The target was an ATPase from Xylella fastidiosa, possibly a single domain of it: MDELTGLKADLAQIVRLALAEQAEDVHLFAARLVRKYRGTEPELAEQVALLLRASPHRAGALLRR

The starting binder was an antibody Fv: VH: QVQLQQSGPELVKPGASVKMSCKASGYTFTSYEMGWVKQRTGQGLEWIGEIIPGIGITYYNEKFKDKATLTADKSSNTAYMQLSSLTSEDSAVYFCARAPLIEIEGMDYWGQGTTVTVSS VL: DIELTQSPASLSASVGETVTITCRASGNIKKWLAWYQQKQGKSPQLLVYKASNLLDGVPSRFSGSGSGTQYSLKINSLQPEDFGSYYCQHNYGNDDLTFGGGTKLEIK

The two are predicted to dock like this:
């Protein structure tokens, strides 16, 4: 069984966190993925950033004001 | 009031390991990354790496991936850094610093630093 | 990896003067650059993020600017508390969040 790498591993990790109902960890990990991929996958990074800006979990922890 | 309280100074021998701590208070520990920075006496800053507390995902500067190990304990709001195989080049002050990822992309609160002295 | 070159390495100035410190990146970092101040014996403090955004509580005499590979920190009307070391840091791309070499700002 091939080991997951790069984007595939990151997708699996997001799903794992979501199924464990760790929404704050999902939000933080996704925000890290924006930074990780904005150079090499700018369209993906922009779409994830838009989702994070719309998310209710952003209101306290990841946004100053 | 955000505070990052680091463990006290360490005097260690070459070849040993050291583990230092960074205790967070005044914010939700698991909602931010924790970064680590090295500064040798009279020199500039070097980024070592970052950790997402709670899930333990780490990101390392390639220079430090075989030197530093980052961990965190969300039950005690404490991040840790272990340095292995110490040499005189590892003598430095080591800072922890909080890293918000969206909107403020920088290390906005810093600990007081832990001084490591590797005696020859 | 992207390298940051700060200039000058040291700078002497008088209270009331205006100074500019530069940070040059070896590749386009698209304004993902922060500036830090470190007073002697203290921890660094964040001043500017995303090239031009001043952190709350930082005096308005500080300003950041730049794009692409060229970035600057300007300090208008220097005050005694502004002397110390200044560092840029980028957070563009993968896991190479490199600092510049620093600029020491000394009282003349």
């Amino acid at each position: 069984m091939d080991e997951l790498t790069g984007l595939k591993a990151d997708l699996a990790q997001i799903v794992r966190l979501a199924l464990a109902e760790q929404a704050e960890d999902v939000h933080l990990f996704a925000a890290r993925l924006v930074r990780k991929y904005r150079g090499t996958e700018p369209e993906l990074a922009e779409q994830v950033a838009l989702l994070l800006r719309a998310s209710p979990h952003r209101a306290g922890a990841l946004l100053r004001r | 009031q955000v505070q990052l309280q680091q463990s006290g100074p360490e005097l260690v021998k070459p070849g040993a390991s050291v583990k230092m701590s960074c205790k967070a208070s005044g914010y939700t520990f698991t909602s931010y990354e924790m970064g680590w920075v090295k500064q040798r006496t009279g020199q500039g800053l070097e980024w070592i790496g970052e950790i997402i507390p709670g899930i333990g995902i780490t990101y390392y500067n390639e220079k430090f991936k075989d030197k530093a190990t980052l961990t965190a304990d969300k039950s005690s709001n404490t991040a840790y850094m272990q340095l292995s195989s110490l040499t005189s080049e590892d003598s430095a002050v080591y800072f922890c610093a909080r890293a918000p990822l969206i909107e403020i992309e920088g290390m906005d609160y810093w600990g007081q630093g832990t001084t490591v002295t590797v005696s020859s | 990896d992207i390298e940051l070159t700060q200039s000058p390495a040291s700078l002497s100035a008088s209270v009331g003067e205006t100074v500019t410190i530069t940070c040059r990146a070896s590749g386009n970092i698209k304004k993902w650059l922060a500036w830090y101040q470190q007073k002697q014996g203290k921890s660094p403090q964040l001043l500017v993020y995303k090239a031009s955004n001043l952190l709350d509580g930082v005096p308005s005499r500080f300003s950041g600017s730049g794009s692409g590979t060229q970035y600057s920190l300007k300090i208008n009307s220097l005050q005694p508390e502004d002397f110390g070391s200044y560092y840029c840091q980028h957070n563009y791309g993968n896991d190479d969040l490199t600092f510049g070499g620093g600029t020491k700002l000394e009282i003349k």

The site was mostly helical and rich in arginine, with Arg32, Arg35 and Arg38 beside a nonpolar patch of Leu28, Phe29 and Ala31. Numbering is sequential along each chain. Binder residues are always marked heavy or light, and unmarked residues are the target's.

Every structure and outcome here was computed, and none was measured. Each design was compared with the reference, the best design up to that point, initially the starting Fv.

## Design 1

Heavy p.Tyr32Gly and p.Glu105Arg were combined with light p.Gly93Arg. Heavy Tyr32 had packed and hydrogen-bonded against Ala61, heavy Glu105 had paired with Arg38, and light Gly93 had grazed Arg35. Predicted affinity went down. No reliable pose emerged, though adding arginines opposite a positive surface may have caused repulsion.

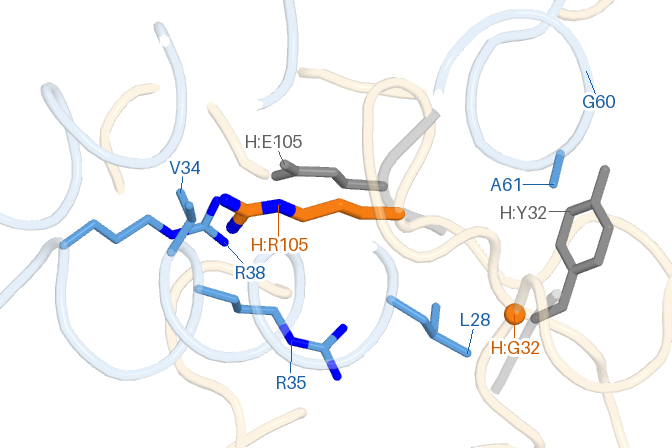
Heavy p.Glu105Arg and p.Tyr32Gly, overlaid on the earlier pose near Arg35, Arg38 and Ala61, with old side chains gray, new ones orange and target residues blue. Dashes in these pictures mark polar contacts in a single prediction; the description keeps to bonds found in a majority of the models.

## Design 2

Heavy p.Ile102Val shortened a CDR-H3 side chain resting on Ala31. The model suggested the binder may well hold the target much as before. The pose was too uncertain to explain why.

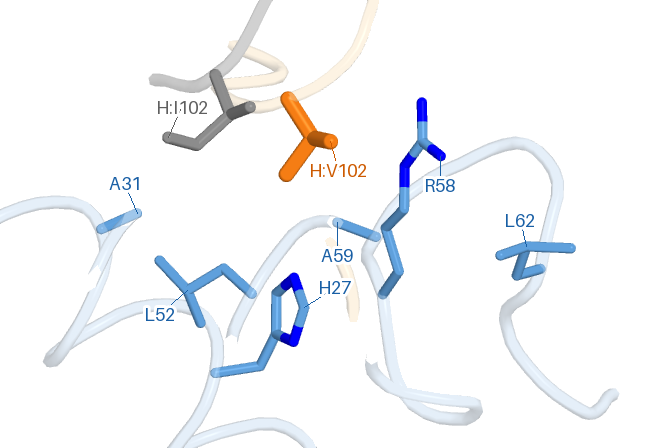
Heavy p.Ile102Val near Ala31 and Leu52.

## Design 3

The swaps were heavy p.Glu33Asp, p.Pro53Val and p.Glu105Asp. Heavy Glu33 had formed salt bridges with Arg32 and Arg35, and heavy Glu105 with Arg38, while heavy Pro53 had no stable contact. The set likely left modelled complex formation about unchanged. Heavy Asp33 kept only Arg32, and heavy Asp105 just brushed Arg38. New backbone hydrogen bonds from CDR-L3 to Arg35 and Lys36 perhaps compensated.

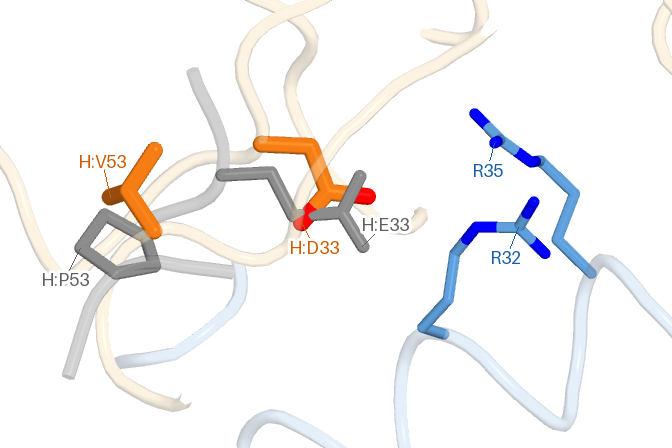
Heavy p.Glu33Asp and p.Pro53Val with Arg32 and Arg35.

## Design 4

Heavy p.Ile102Met replaced the branched side chain on Ala31. Predicted affinity went up, and this became the reference. The methionine kept Ala31 and also reached Val34, Ala49, Leu52 and Arg53. Its longer, flexible chain probably entered a largely nonpolar recess beyond isoleucine's reach.

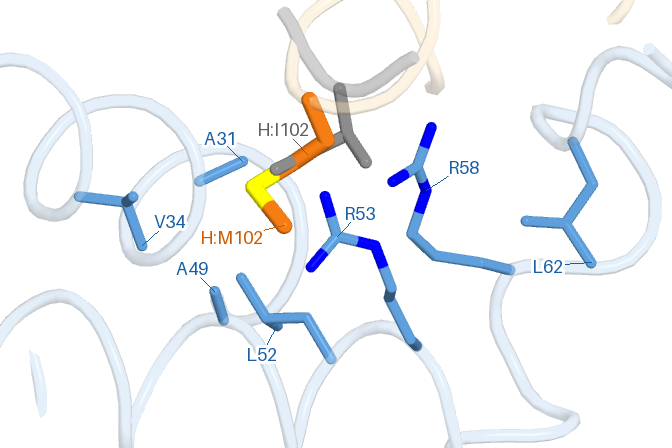
Heavy p.Ile102Met among Ala31, Val34, Ala49, Leu52 and Arg53.

## Design 5

Heavy p.Gly54Ser, p.Ala99Asp and p.Glu105Asp came together. Heavy Gly54 had grazed Asp25, heavy Ala99 had no lasting contact, and heavy Glu105 had paired with Arg38. The binder was predicted to grip the target more avidly, and all three swaps entered the reference. Heavy Ser54 hydrogen-bonded to Asp25, heavy Asp99 paired with Arg35, and heavy Asp105 bridged Arg35 and Arg38. Better charge matching plausibly helped, but no single swap could be credited.

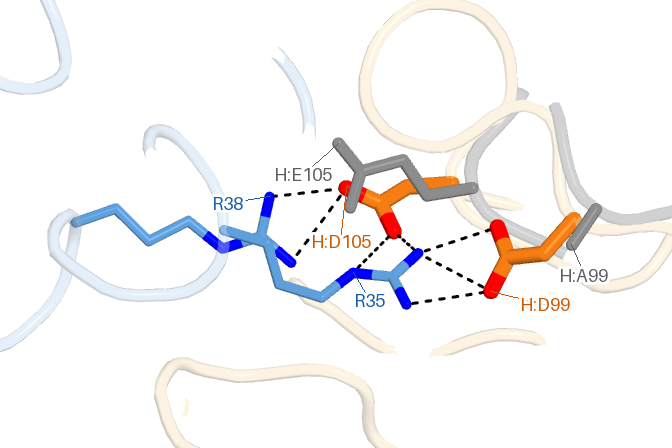
Heavy p.Glu105Asp and p.Ala99Asp with Arg35 and Arg38.

## Design 6

Heavy p.Leu101Tyr put a ring where CDR-H3 had packed against Ala31, Arg32 and Arg35. In the model, it strongly disfavored complex formation. Tyrosine kept those neighbors and gained a backbone hydrogen bond to Arg58, but heavy Glu103 lost its salt bridge to Arg58 and light Asn91 a hydrogen bond to Arg38. The rigid ring may have disturbed the surrounding fit.

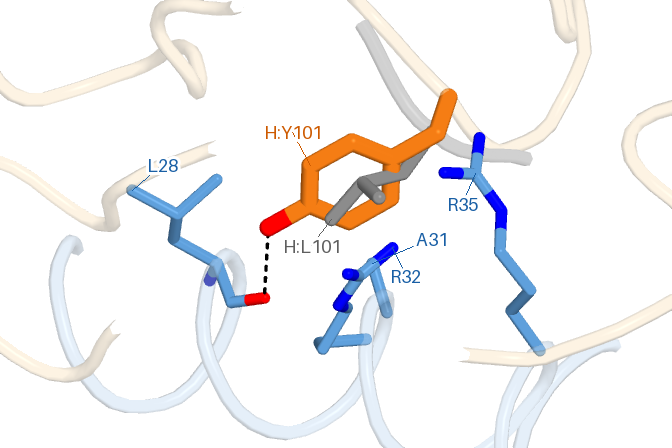
Heavy p.Leu101Tyr beside Leu28, Ala31, Arg32 and Arg35.

## Design 7

This design carried heavy p.Tyr59Trp, p.Pro100Asp and p.Glu103Phe. Heavy Tyr59 had lain against Arg32, while the heavy Pro100 backbone and heavy Glu103 had engaged Arg58. Predicted affinity fell. Heavy Trp59 added Phe29, heavy Asp100 took over the Arg58 salt bridge, and heavy Phe103 met Arg58, Ala61 and Leu62. However, heavy Met102 left Ala49, so altered CDR-H3 seating may have outweighed these gains.

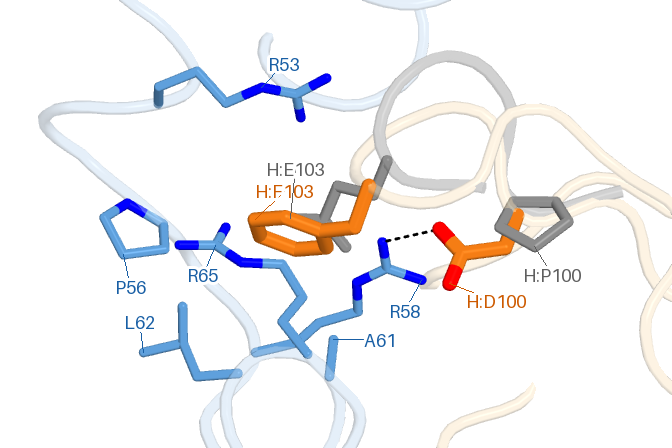
Heavy p.Glu103Phe and p.Pro100Asp near Arg58, Ala61 and Leu62.

## Design 8

Heavy p.Leu101Trp replaced the leucine lying against Ala31, Arg32 and Arg35. With it, the binder was expected to hold the target far less avidly. Tryptophan kept only Ala31, and heavy Met102 lost Leu52. As with tyrosine, a ring seemed to fit poorly here.

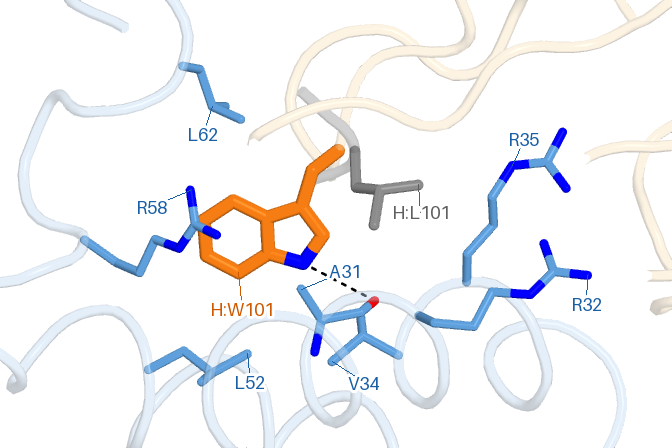
Heavy p.Leu101Trp near Ala31, Arg32, Arg35 and Leu52.

## Design 9

Heavy p.Glu33Asp and p.Leu101His joined light p.Gly93Lys. Heavy Glu33 had paired with Arg32, heavy Leu101 had contacted Ala31, Arg32 and Arg35, and light Gly93 had skimmed Arg35, Lys36 and Arg38. The combination sharply disfavored the modelled complex. Both new heavy residues kept the old partners, so contacts explained little. Another ring at heavy 101 and a lysine near positive residues were both suspects.

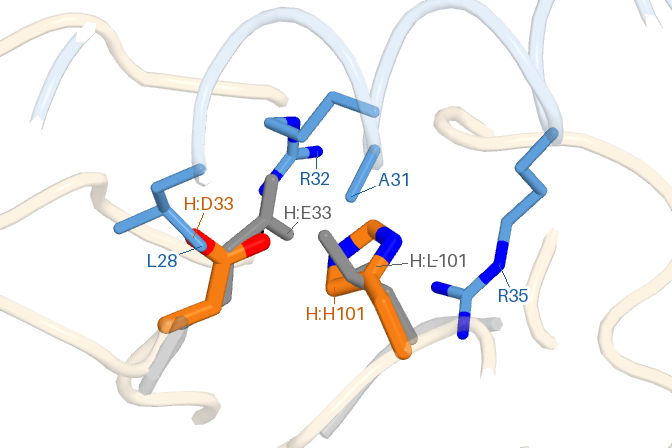
Heavy p.Leu101His and p.Glu33Asp with Leu28, Ala31, Arg32 and Arg35.

## Design 10

Heavy p.Thr30Ile changed a CDR-H1 residue that had only brushed Leu28. Predicted affinity rose, making this the reference. Isoleucine packed against Glu24, presumably covering the nonpolar stem of that side chain. Elsewhere, heavy Glu33 met Leu28 and light Asp56 paired with Arg64, although heavy Ile57 left Gln13.

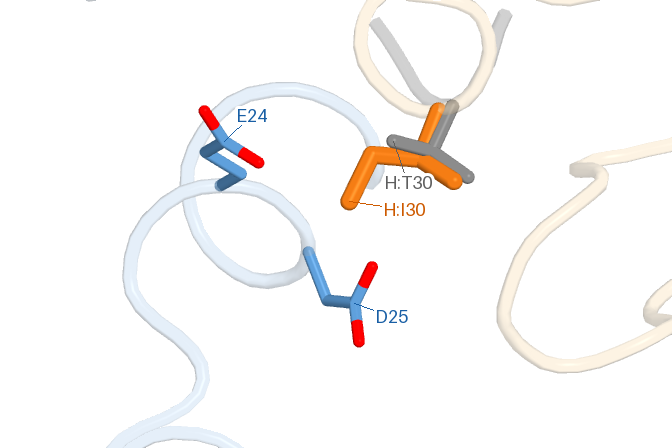
Heavy p.Thr30Ile beside Glu24 and Asp25.

## Design 11

Heavy p.Glu33Gly came with light p.Leu55Asn and p.Asn94Leu. Heavy Glu33 had contacted Leu28 and paired with Arg32, light Asn94 had hydrogen-bonded to Arg32 and touched Lys36, and light Leu55 had no regular partner. The binder was predicted to attach much less avidly. Heavy Gly33 made no stable contact, light Leu94 kept only Lys36, and the pose shifted. Stripping polar partners from Arg32 was a plausible cause.

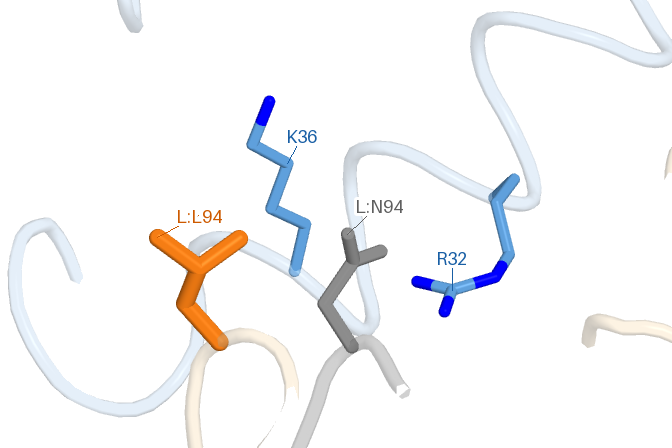
Light p.Asn94Leu near Arg32 and Lys36.

## Design 12

Heavy p.Tyr32Asp and p.Tyr59Phe accompanied light p.Asn91Tyr. Heavy Tyr32 had rested on Arg58, heavy Tyr59 on Arg32, and light Asn91 had hydrogen-bonded to Arg38. Together the swaps heavily disfavored predicted complex formation. Heavy Phe59 added Phe29 and light Tyr91 met Arg35, but only its backbone still bonded to Arg38. Heavy Asp32 found no partner despite its charge. The pose moved, and CDR-H1 lost contacts with Glu24 and Arg58, which probably contributed.

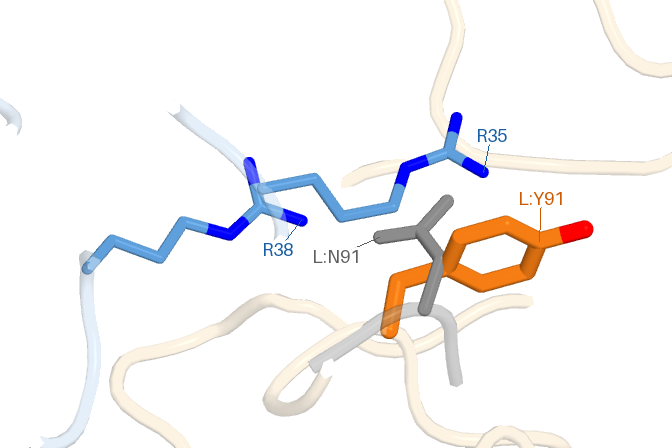
Light p.Asn91Tyr near Arg35 and Arg38.

## Design 13

Heavy p.Glu33Ala and p.Asp99Phe were made with light p.Asn94Asp. Heavy Glu33 and light Asn94 had held Arg32, and heavy Asp99 had paired with Arg35. Computed affinity went down. Heavy Ala33 lost contact, heavy Phe99 merely packed on Arg35, and light Asp94 only grazed Lys36. Packing apparently could not replace the lost polar bonds.

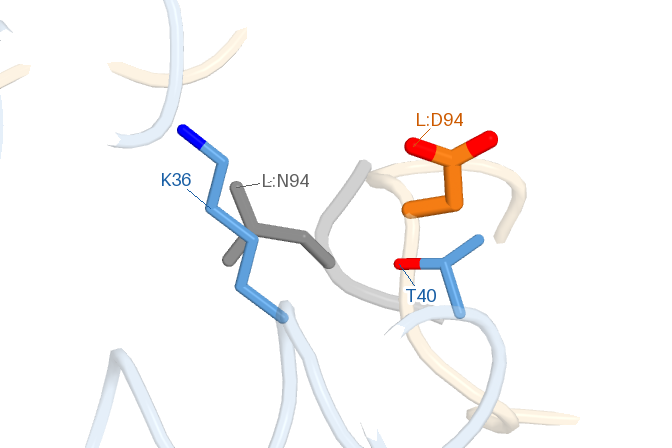
Light p.Asn94Asp near Lys36 and Thr40, with the old binder overlaid on the new pose.

## Design 14

Heavy p.Asp105Ser removed the acid bridging Arg35 and Arg38. By prediction, the binder may well bind about as before, and the reference stood. Serine made no lasting contact, and light Asn91 lost a hydrogen bond to Arg38. The salt bridges seemed dispensable, perhaps because other acids already served Arg35.

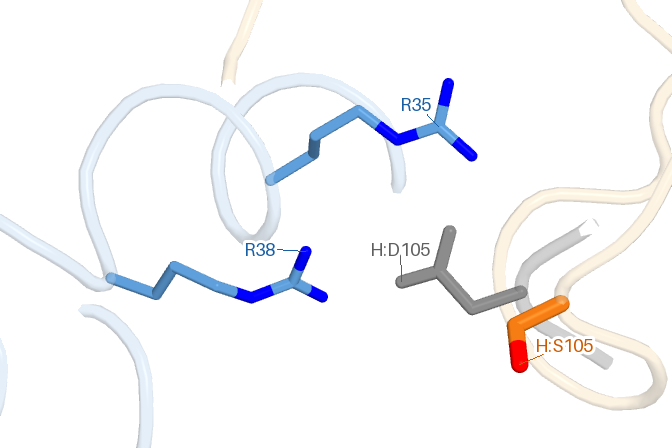
Heavy p.Asp105Ser with Arg35 and Arg38.

## Design 15

Heavy p.Ser54Asn and p.Met102Gln joined light p.Trp32Glu. Heavy Ser54 had bonded to Asp25, heavy Met102 had packed among Ala31, Ala49, Leu52 and Arg53, and light Trp32 had lain on Arg38. The set likely disfavored the modelled complex. Heavy Asn54 kept its bond and light Glu32 gained a salt bridge to Arg38, but heavy Gln102 only skimmed the recess. A polar amide there was a likely liability, though it was not tested alone.

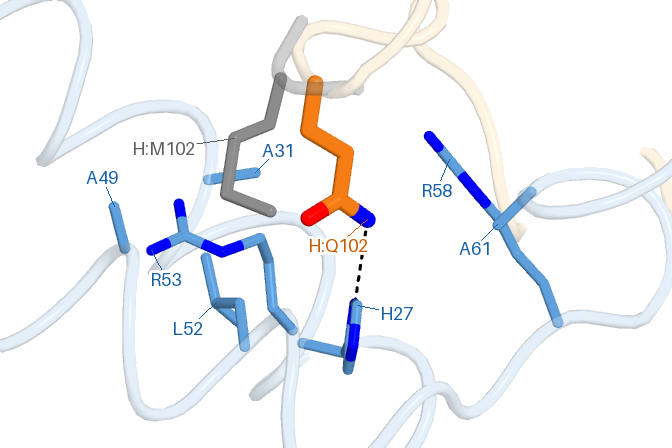
Heavy p.Met102Gln near Ala31, Ala49, Leu52 and Arg53.

## Design 16

Heavy p.Ile55Met altered a CDR-H2 residue resting on Leu17 and Asp25. Predicted affinity stayed about the same, so the swap was not kept. Methionine additionally reached Gln13 and Phe29, but the extra contact may only have offset the cost of ordering a flexible chain.

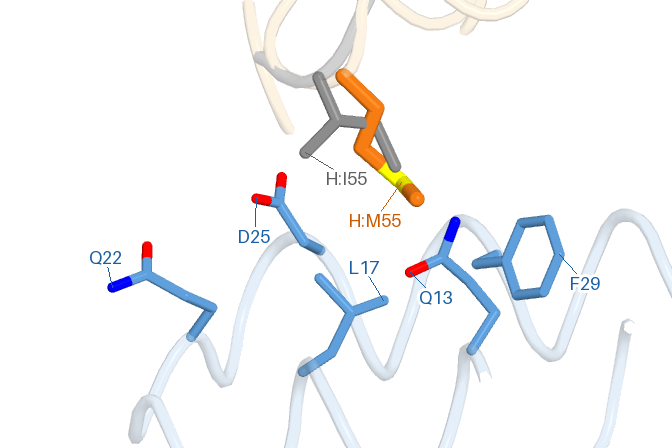
Heavy p.Ile55Met among Gln13, Leu17, Asp25 and Phe29.

## Design 17

Heavy p.Arg98Val changed a residue at the base of CDR-H3 with no stable target contact. The binder was predicted to hold the target less avidly. Valine and other heavy residues picked up Leu63, while heavy Ile30 lost Glu24 and heavy Ser31 lost Arg58. The arginine may have supported the loops indirectly.

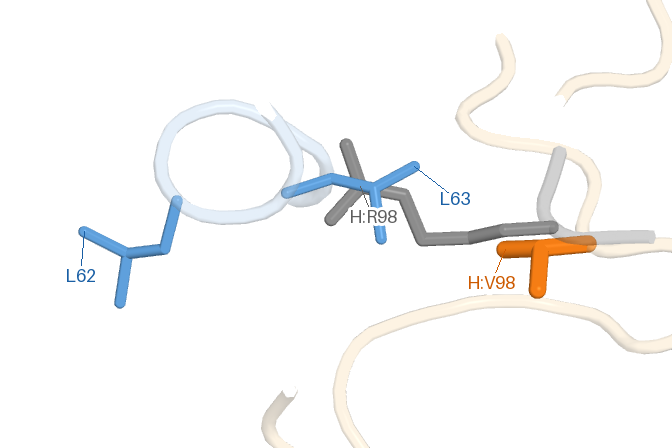
Heavy p.Arg98Val near Leu62 and Leu63.

## Design 18

Light p.Tyr92Ile replaced a CDR-L3 ring lying on Gly39. It likely left computed complex formation unaffected and was not kept. Isoleucine covered Gly39 too, suggesting that this contact did not need a ring.

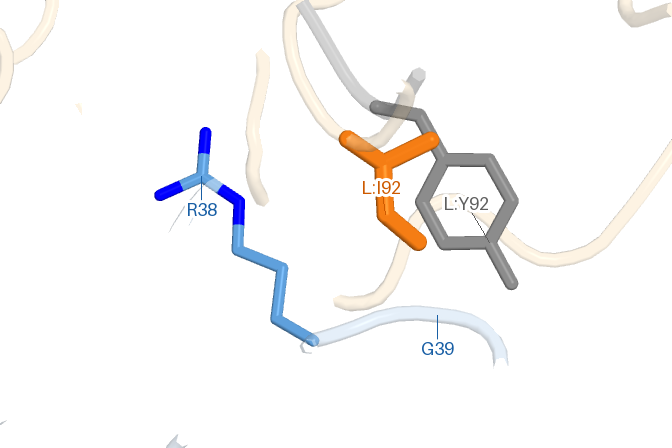
Light p.Tyr92Ile beside Arg38 and Gly39.

## The final design

Design 10 was the best overall, with a confidently modelled interface and far better predicted binding than the start. It carried heavy p.Thr30Ile, p.Gly54Ser, p.Ala99Asp, p.Ile102Met and p.Glu105Asp.

Final sequence: VH: QVQLQQSGPELVKPGASVKMSCKASGYTFISYEMGWVKQRTGQGLEWIGEIIPSIGITYYNEKFKDKATLTADKSSNTAYMQLSSLTSEDSAVYFCARDPLMEIDGMDYWGQGTTVTVSS VL: DIELTQSPASLSASVGETVTITCRASGNIKKWLAWYQQKQGKSPQLLVYKASNLLDGVPSRFSGSGSGTQYSLKINSLQPEDFGSYYCQHNYGNDDLTFGGGTKLEIK

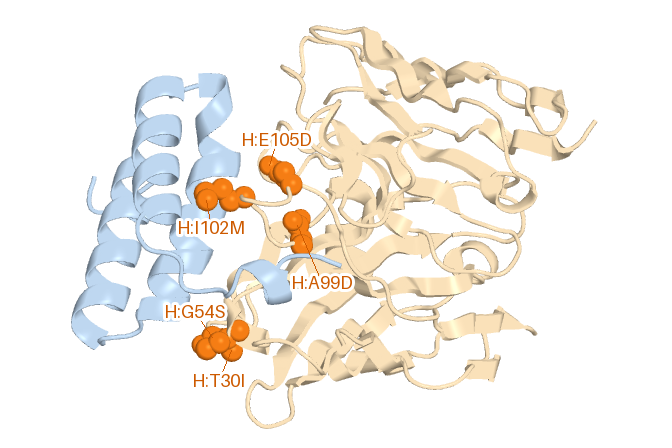
The final complex, with the target pale blue, the binder pale orange and the changed side chains as orange spheres.

## What the target wanted

The predictions favored a nonpolar CDR-H3 core ringed by partners for arginine. The clearest preferences were leucine at heavy 101, against Ala31, Arg32 and Arg35, and methionine at heavy 102, reaching Ala49 and Leu52. Isoleucine at heavy 30 added useful packing on Glu24.

Around that core, the favored design placed heavy Glu33, Glu50 and Asp99 against Arg32 and Arg35. Light Asn91 and Asn94 hydrogen-bonded to Arg38 and Arg32, heavy Ser54 to Asp25, and heavy Tyr32 covered Arg58. None of these was tested alone. Heavy 105 tolerated serine, heavy 55 methionine and light 92 isoleucine.

The predictions argued against rings at heavy 101 and against trading heavy Arg98 for valine. Less certainly, since those swaps came in groups, they disfavored a polar residue at heavy 102, loss of the acid at heavy 33, and new positive charges facing the target's arginines. Additional contacts did not reliably improve predicted binding, particularly when existing ones were displaced.